Designing a minibinder against a gammaproteobacterial Immunity MXAN-0049 domain-containing protein

Target sequence: MNLSIITENYFTSKVNLTPVDHRESLYSTNNYYPTSAKYPIVWEDLEGGSIKNVSPIVDSGDLSVSEEFAEKVMSFDPYGVEFYPSKLKLYDGNIEKRYLLAVNNVIDVIDESKSDIEISPRSGKKIVHSLYISEDKLKNIPLNKRVVFRVSGIETAMFFCEELFDVVAFESKFNGLRKSKFNIKDIAPKF

Starting binder: MVKRFISKLEKKVSRASDDDLGQTPVMAISLTEEAIEIVKKSGDKDKRKLLKMLEDFKEELKGML

Co-folded model of the target and the binder:
Amino acid sequence: MNLSIITENYFTSKVNLTPVDHRESLYSTNNYYPTSAKYPIVWEDLEGGSIKNVSPIVDSGDLSVSEEFAEKVMSFDPYGVEFYPSKLKLYDGNIEKRYLLAVNNVIDVIDESKSDIEISPRSGKKIVHSLYISEDKLKNIPLNKRVVFRVSGIETAMFFCEELFDVVAFESKFNGLRKSKFNIKDIAPKF
Amino acid sequence: MVKRFISKLEKKVSRASDDDLGQTPVMAISLTEEAIEIVKKSGDKDKRKLLKMLEDFKEELKGML
């Protein structure tokens, strides 16, 4: 069984987005955004760079995605994923449509026997040196509930199903993203 | 470009929730190591300066673990 990662490539991504109103950037409050198509969250580049080359995924803790990427994910009718309208304020004053992608689908799939997880003596928090996904836990989850998910206990770990990866991986508009597919028998890519 | 990379990761690390379990600095270290390898293989004339910036940032992140 394969899974995948699809993330912003922080090295090649040139734009660093932030919301104009900071109350609207709240992953830690259950990924809920008080927006609608009538009142979308407005985002801007704080550094004034060229917005013309904005990555299809910009991850500042909030996932700002292009319309095209959102449409690929929507086509799978994913469980526990919400798409909040947002707008990007371009340097020239033009406004382009994006979405905030809230992934609230959290699944218990850690293979505790294979994974190397320690409690940091400094912070008291878990540090994942290596992550293995449990096939036994994952196979009991129907495909429509594992299109995209975060790992319970390590919610920075976010994985996409292979079927979505295959749709994304071969489209040139997504070539700039950091993407890899992996077999769950092997160590998971760094997240 | 290295400055933007560092700025993005600093922002993400500073906004990490209690549920991140200290993993966000680990991810940032891993991504910084990938960036170091990219710069090492590049023909960039400022390679040594860029590598020093990235190595210094990596040490700062290690101090957060």

All structures and effects of sequence changes described here were inferred by computation, not measured.

Candidate 1. The binder received tyrosine in place of Arg4 and arginine in place of Lys11 (helix 1), glutamate for Ser17 (loop) and asparagine for Gln23 (helix 2). Its predicted interaction with the target was essentially unaffected. Tyr4 added backbone hydrogen bonds around target Lys14, while Asn23 kept the bond to the target's Val128 backbone but left Phe191. The starting design remained the reference, meaning the best so far.

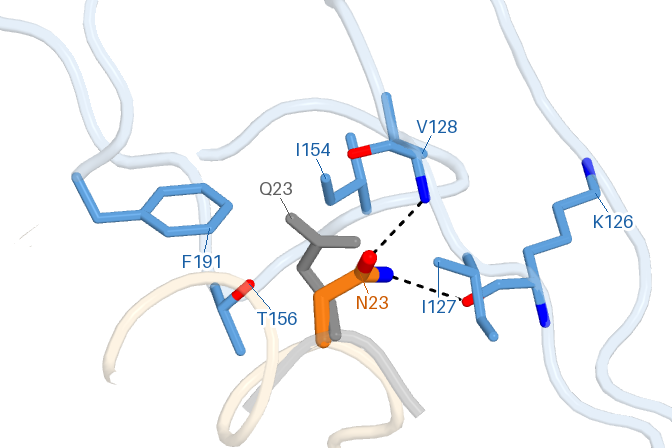
Asparagine in place of Gln23 near target Lys126, Val128 and Phe191, with the old side chain gray, the new one orange and target residues blue. Dashes in these pictures mark polar contacts in a single prediction; only those that persist from model to model count as bonds in the text.

Candidate 2. Glutamate in place of Gly22, in helix 2, tightened the predicted hold on the target. Glycine had only grazed the surface, whereas glutamate hydrogen-bonded to target Ser120 and Ser123 and lay against Ile127. A carboxylate accepts bonds well from serine hydroxyls, which probably explains the gain. This became the reference.

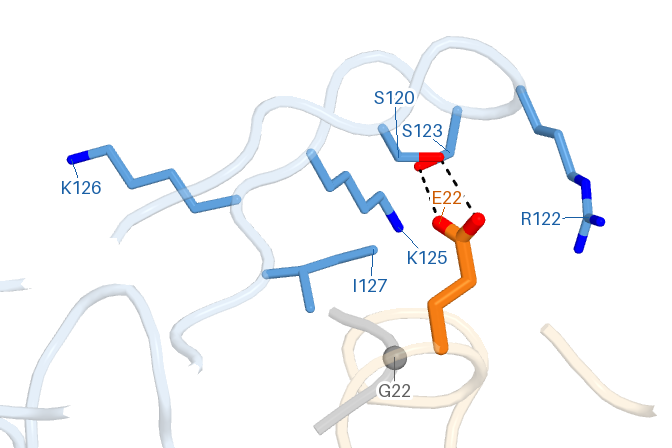
Glutamate in place of Gly22, with target Ser120, Ser123 and Ile127.

Candidate 3. Around the end of helix 1 and start of helix 2, phenylalanine replaced Arg15, arginine Ser17, valine Asp19 and serine Asp20. The model suggested this variant may well bind less tightly than the reference. Salt bridges from Arg15 to target Asp62 and from Asp19 to target Lys125 disappeared, and Arg17 approached the like-charged target Arg122. Phe15 packed against target Tyr27, apparently without compensating.

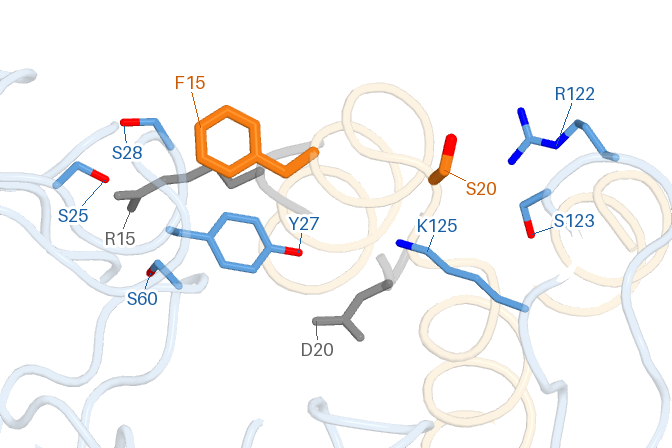
Phenylalanine in place of Arg15 and serine in place of Asp20, with target Tyr27, Ser60 and Lys125.

Candidate 4. Glutamine went in place of Arg4, methionine of Arg15, arginine of Glu34 (helix 2) and tryptophan of the terminal Leu65. In simulations of the complex, this variant was predicted to bind less favorably than the reference. Gln4 and Met15 gave up salt bridges to target Glu47 and Asp62, and Arg34 turned an attraction to target Arg178 into a likely repulsion.

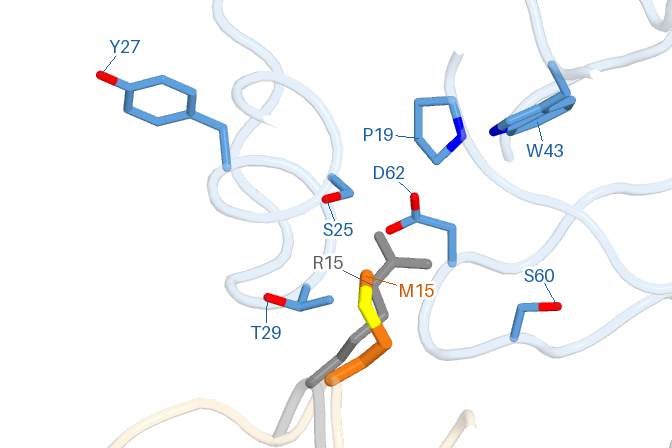
Methionine in place of Arg15, with target Ser25, Ser60 and Asp62.

Candidate 5. The swaps were threonine in place of Ser7 (helix 1), arginine for Lys11, serine for Glu34 and glutamate for Met64 (helix 3). For predicted binding, the set was harmful. Ser34 no longer reached target Arg178, and Arg11 rested on target Leu46 without lysine's bond to the Leu17 backbone. Either loss could have contributed.

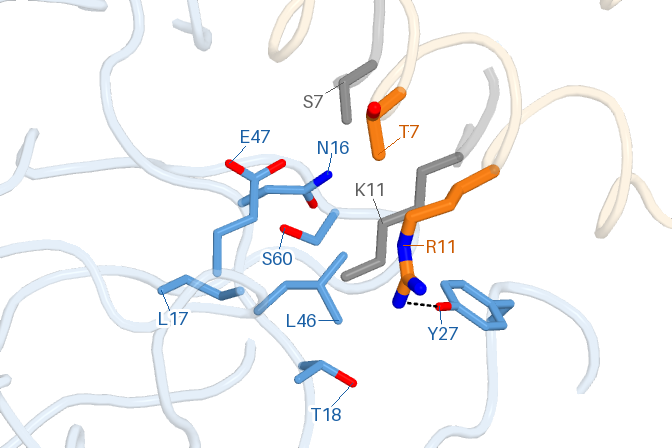
Arginine in place of Lys11 and threonine in place of Ser7, with target Asn16, Leu17 and Leu46.

Candidate 6. With alanine in place of Val39, in helix 2, the modelled interaction suffered. Valine had touched target Phe11, and alanine's lone methyl group fell short. Since this swap stood alone, it suggested that covering the aromatic ring mattered, although the binder's Glu33 also lost its salt bridge to target Lys190.

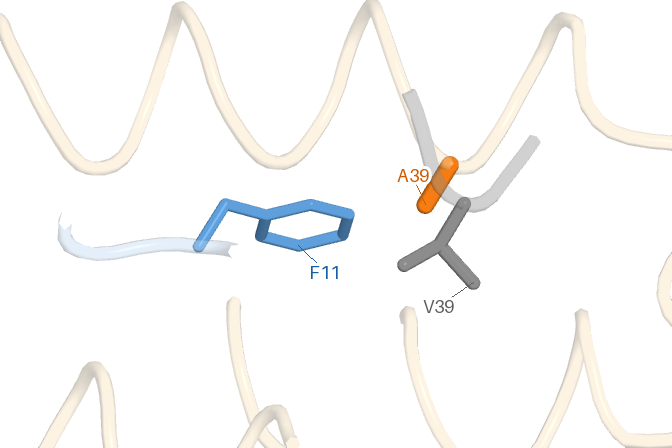
Alanine in place of Val39, beside target Phe11.

Candidate 7. Arginine in place of Leu9 (helix 1), glutamine in place of both Arg15 and Asp20, and valine for Leu65 left the predicted hold far looser. No reliable bound arrangement emerged, so only the old contacts offered clues. Leu9 had lain against target Tyr10, where a charge might be hard to bury, and glutamine could not reproduce Arg15's salt bridge.

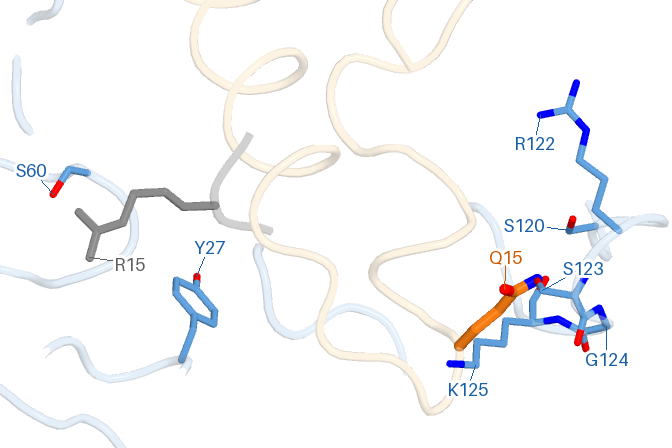
Glutamine in place of Arg15, laid onto the reference's pose near target Tyr27 and Ser60.

Candidate 8. Tyrosine took the place of Phe5 (helix 1), threonine of Ser17, aspartate of Gln23 and methionine of Val39. By prediction, this variant may well bind far less tightly than the reference, and its placement was uncertain. Phe5 had fitted against target Tyr10 and Phe11, perhaps with no room for a hydroxyl. Aspartate also lacks the amide group that Gln23 could offer the target's Val128 backbone.

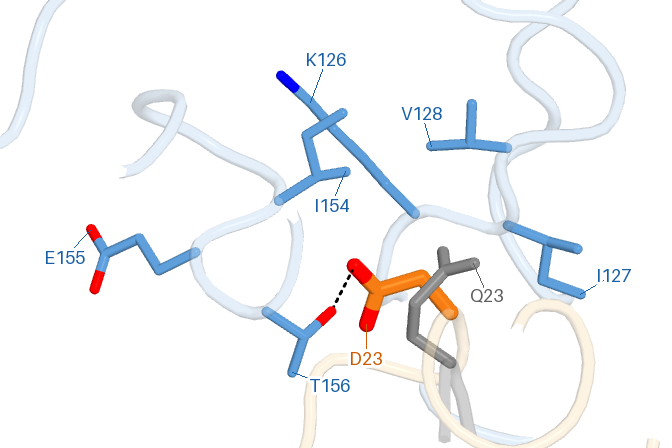
Aspartate in place of Gln23, with target Val128, Ile154 and Glu155.

Candidate 9. Glutamate went in place of Met1 (the N-terminus), Lys11 and Val26 (helix 2), and leucine in place of Phe5. The simulated complex was far less favorable, with no dependable pose. Met1 and Val26 had offered nonpolar surfaces to target Phe11 and Ile127, respectively, so charges there were plausibly costly. Leucine also removed Phe5's aromatic ring.

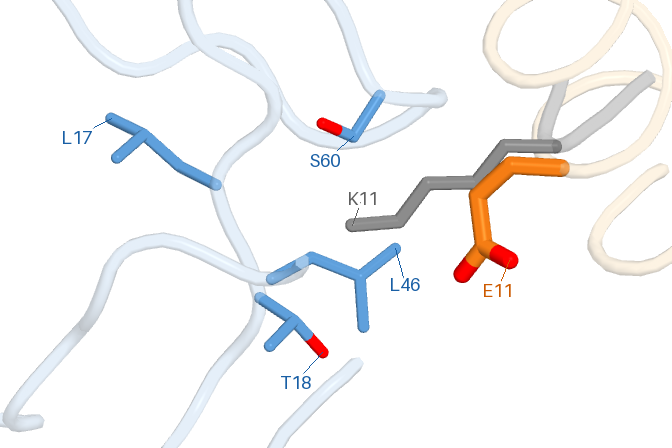
Glutamate in place of Lys11, with target Leu17, Thr18 and Ser60.

Candidate 10. Tryptophan in place of both Met1 and Gln23, tyrosine for Lys12 (helix 1) and glutamine for Leu65 were harmful to predicted binding. Trp23 spread across target Val128, Leu131 and Ile154, but the binder shifted. Glu22 lost its serine partners, and Tyr12 lacked lysine's salt bridge to target Asp59. Added bulk seemingly came at the expense of well-placed polar contacts.

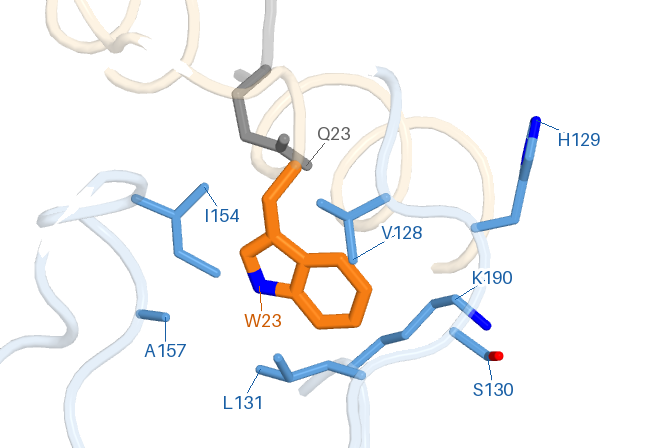
Tryptophan in place of Gln23, with target Val128, Leu131 and Ile154.

Candidate 11. With methionine in place of Val2 (helix 1), valine for Glu34, leucine for Met64 and phenylalanine for Leu65, the computed interaction suffered. Met2 reached target Phe11, but the other three new side chains found no lasting partner. The salt bridge to target Arg178 was again a likely part of the cost.

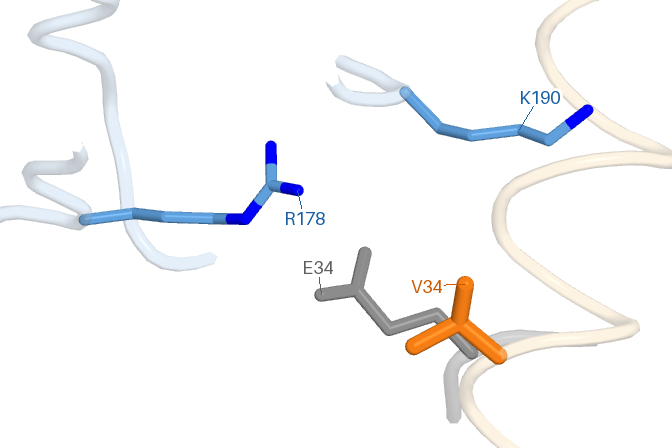
Valine in place of Glu34, with target Arg178 and Lys190.

Candidate 12. Methionine in place of Arg4, together with alanine for Pro25, glutamate for Met27 and methionine for Ile38 in helix 2, tightened the predicted hold. Glu27 kept methionine's contact with target Phe191 and added a hydrogen bond to Thr156. Met38 still covered target Phe11, and Met4 lay along target Lys14 despite losing arginine's polar bonds. Ala25 made no lasting contact but may have steadied the helix. No swap could be credited alone, and all four entered the new reference.

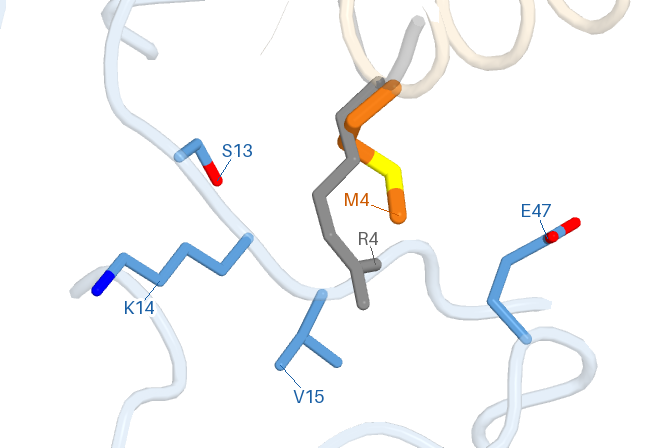
Methionine in place of Arg4, with target Lys14 and Glu47.

Candidate 13. Tryptophan went in place of Phe5 and aspartate in place of Leu9. The prediction was that this variant may well bind far less tightly than the reference, and it could not be placed reliably. Both original residues had pressed against target Tyr10. A larger ring, a buried charge or both could have disrupted that fit.

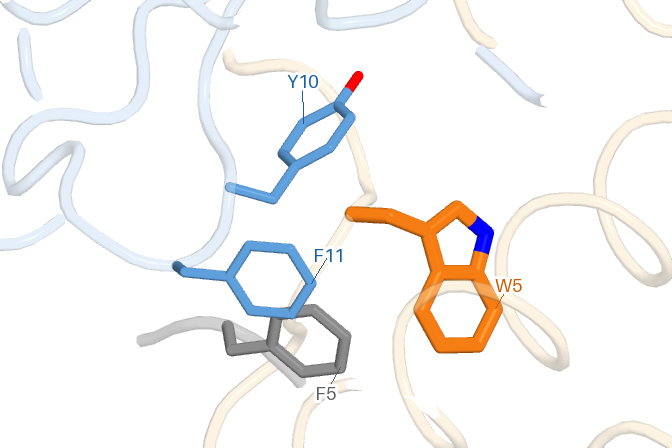
Tryptophan in place of Phe5, laid onto the reference's pose beside target Tyr10 and Phe11.

Candidate 14. With arginine in place of Gln23 and tyrosine in place of Leu31, both in helix 2, simulated binding was less favorable. Arg23 only skimmed the target, losing the bond to Val128. Tyr31 kept its contact with target Tyr10 and reached Arg178 and Phe191, but left Phe11.

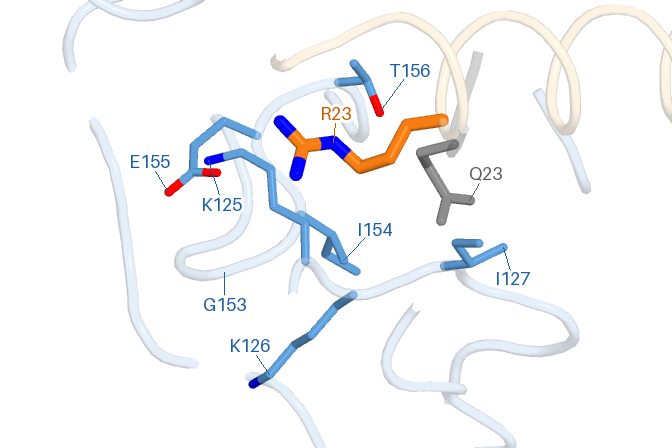
Arginine in place of Gln23, with target Lys126, Ile154 and Thr156.

Candidate 15. Isoleucine in place of Ala16 (loop) and lysine in place of Ala35 (helix 2) were beneficial for predicted binding. Ile16 merely brushed target Tyr27, and Lys35 met target Phe11 as alanine had. Elsewhere, the binder's Lys8 gained a hydrogen bond to target Ser13, and Arg15 settled against target Pro19. These modest changes did not clearly explain the gain. The pair was carried into the reference.

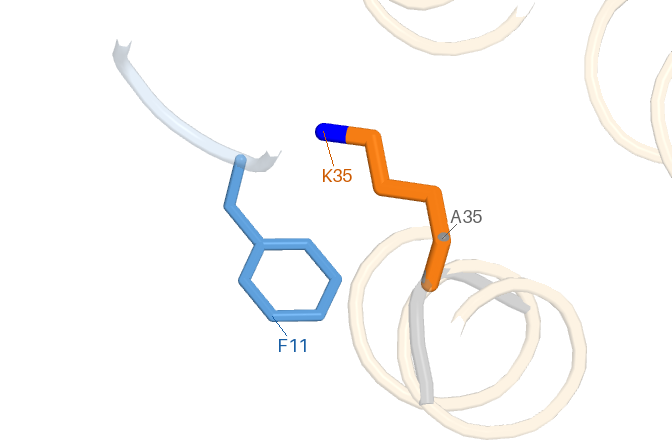
Lysine in place of Ala35, beside target Phe11.

Candidate 16. Lysine went in place of Arg15, aspartate of Glu22, alanine of Lys35 and asparagine of Gly63 (helix 3). The modelled interaction suffered greatly. Asp22 kept both serine bonds and even added a salt bridge to target Arg122, while Ala35 still touched target Phe11. Lys15, however, lost target Ser60 and Asp62, suggesting that positive charge could not substitute for arginine's branched hydrogen-bonding group.

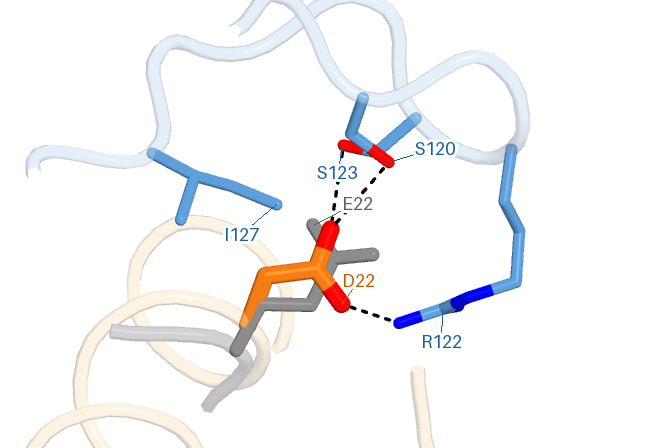
Aspartate in place of Glu22, with target Ser120, Arg122 and Ser123.

Candidate 15 was the best design overall, predicted to bind far better than the start, with a confidently modelled interface.

Final binder: MVKMFISKLEKKVSRISDDDLEQTAVEAISLTEEKIEMVKKSGDKDKRKLLKMLEDFKEELKGML

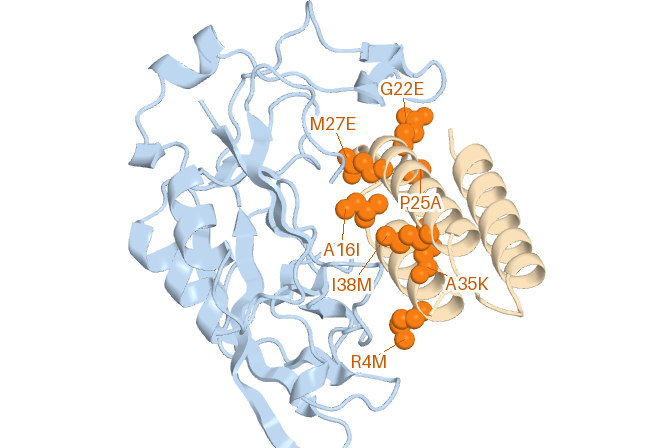
The final complex, with the target pale blue, the binder pale orange and side chains that differ from the start as orange spheres.

The predictions favored close packing around target Tyr10 and Phe11, supplied by the binder's Phe5, Leu9, Leu31, Met38 and, probably, the carbon chain of Lys35. They also favored valine over alanine at position 39. Every candidate that altered Phe5 or Leu9 fared far worse, though always alongside other swaps.

Around this patch, the predictions favored matched polar partners: binder Lys8 for target Glu8, Lys12 for Asp59, Arg15 for Ser60 and Asp62, Asp19 for Lys125, Glu27 for Thr156, and Glu34 for Arg178. Glutamate at position 22, facing target Ser120 and Ser123, was the only gain isolated to one swap. Position 23 appeared to suit a neutral amide facing the target's Val128 backbone. The changes to avoid, judging mostly from combined swaps, were charging Leu9, reshaping Phe5, replacing Arg15 or Glu34, and putting bulk or charge at position 23.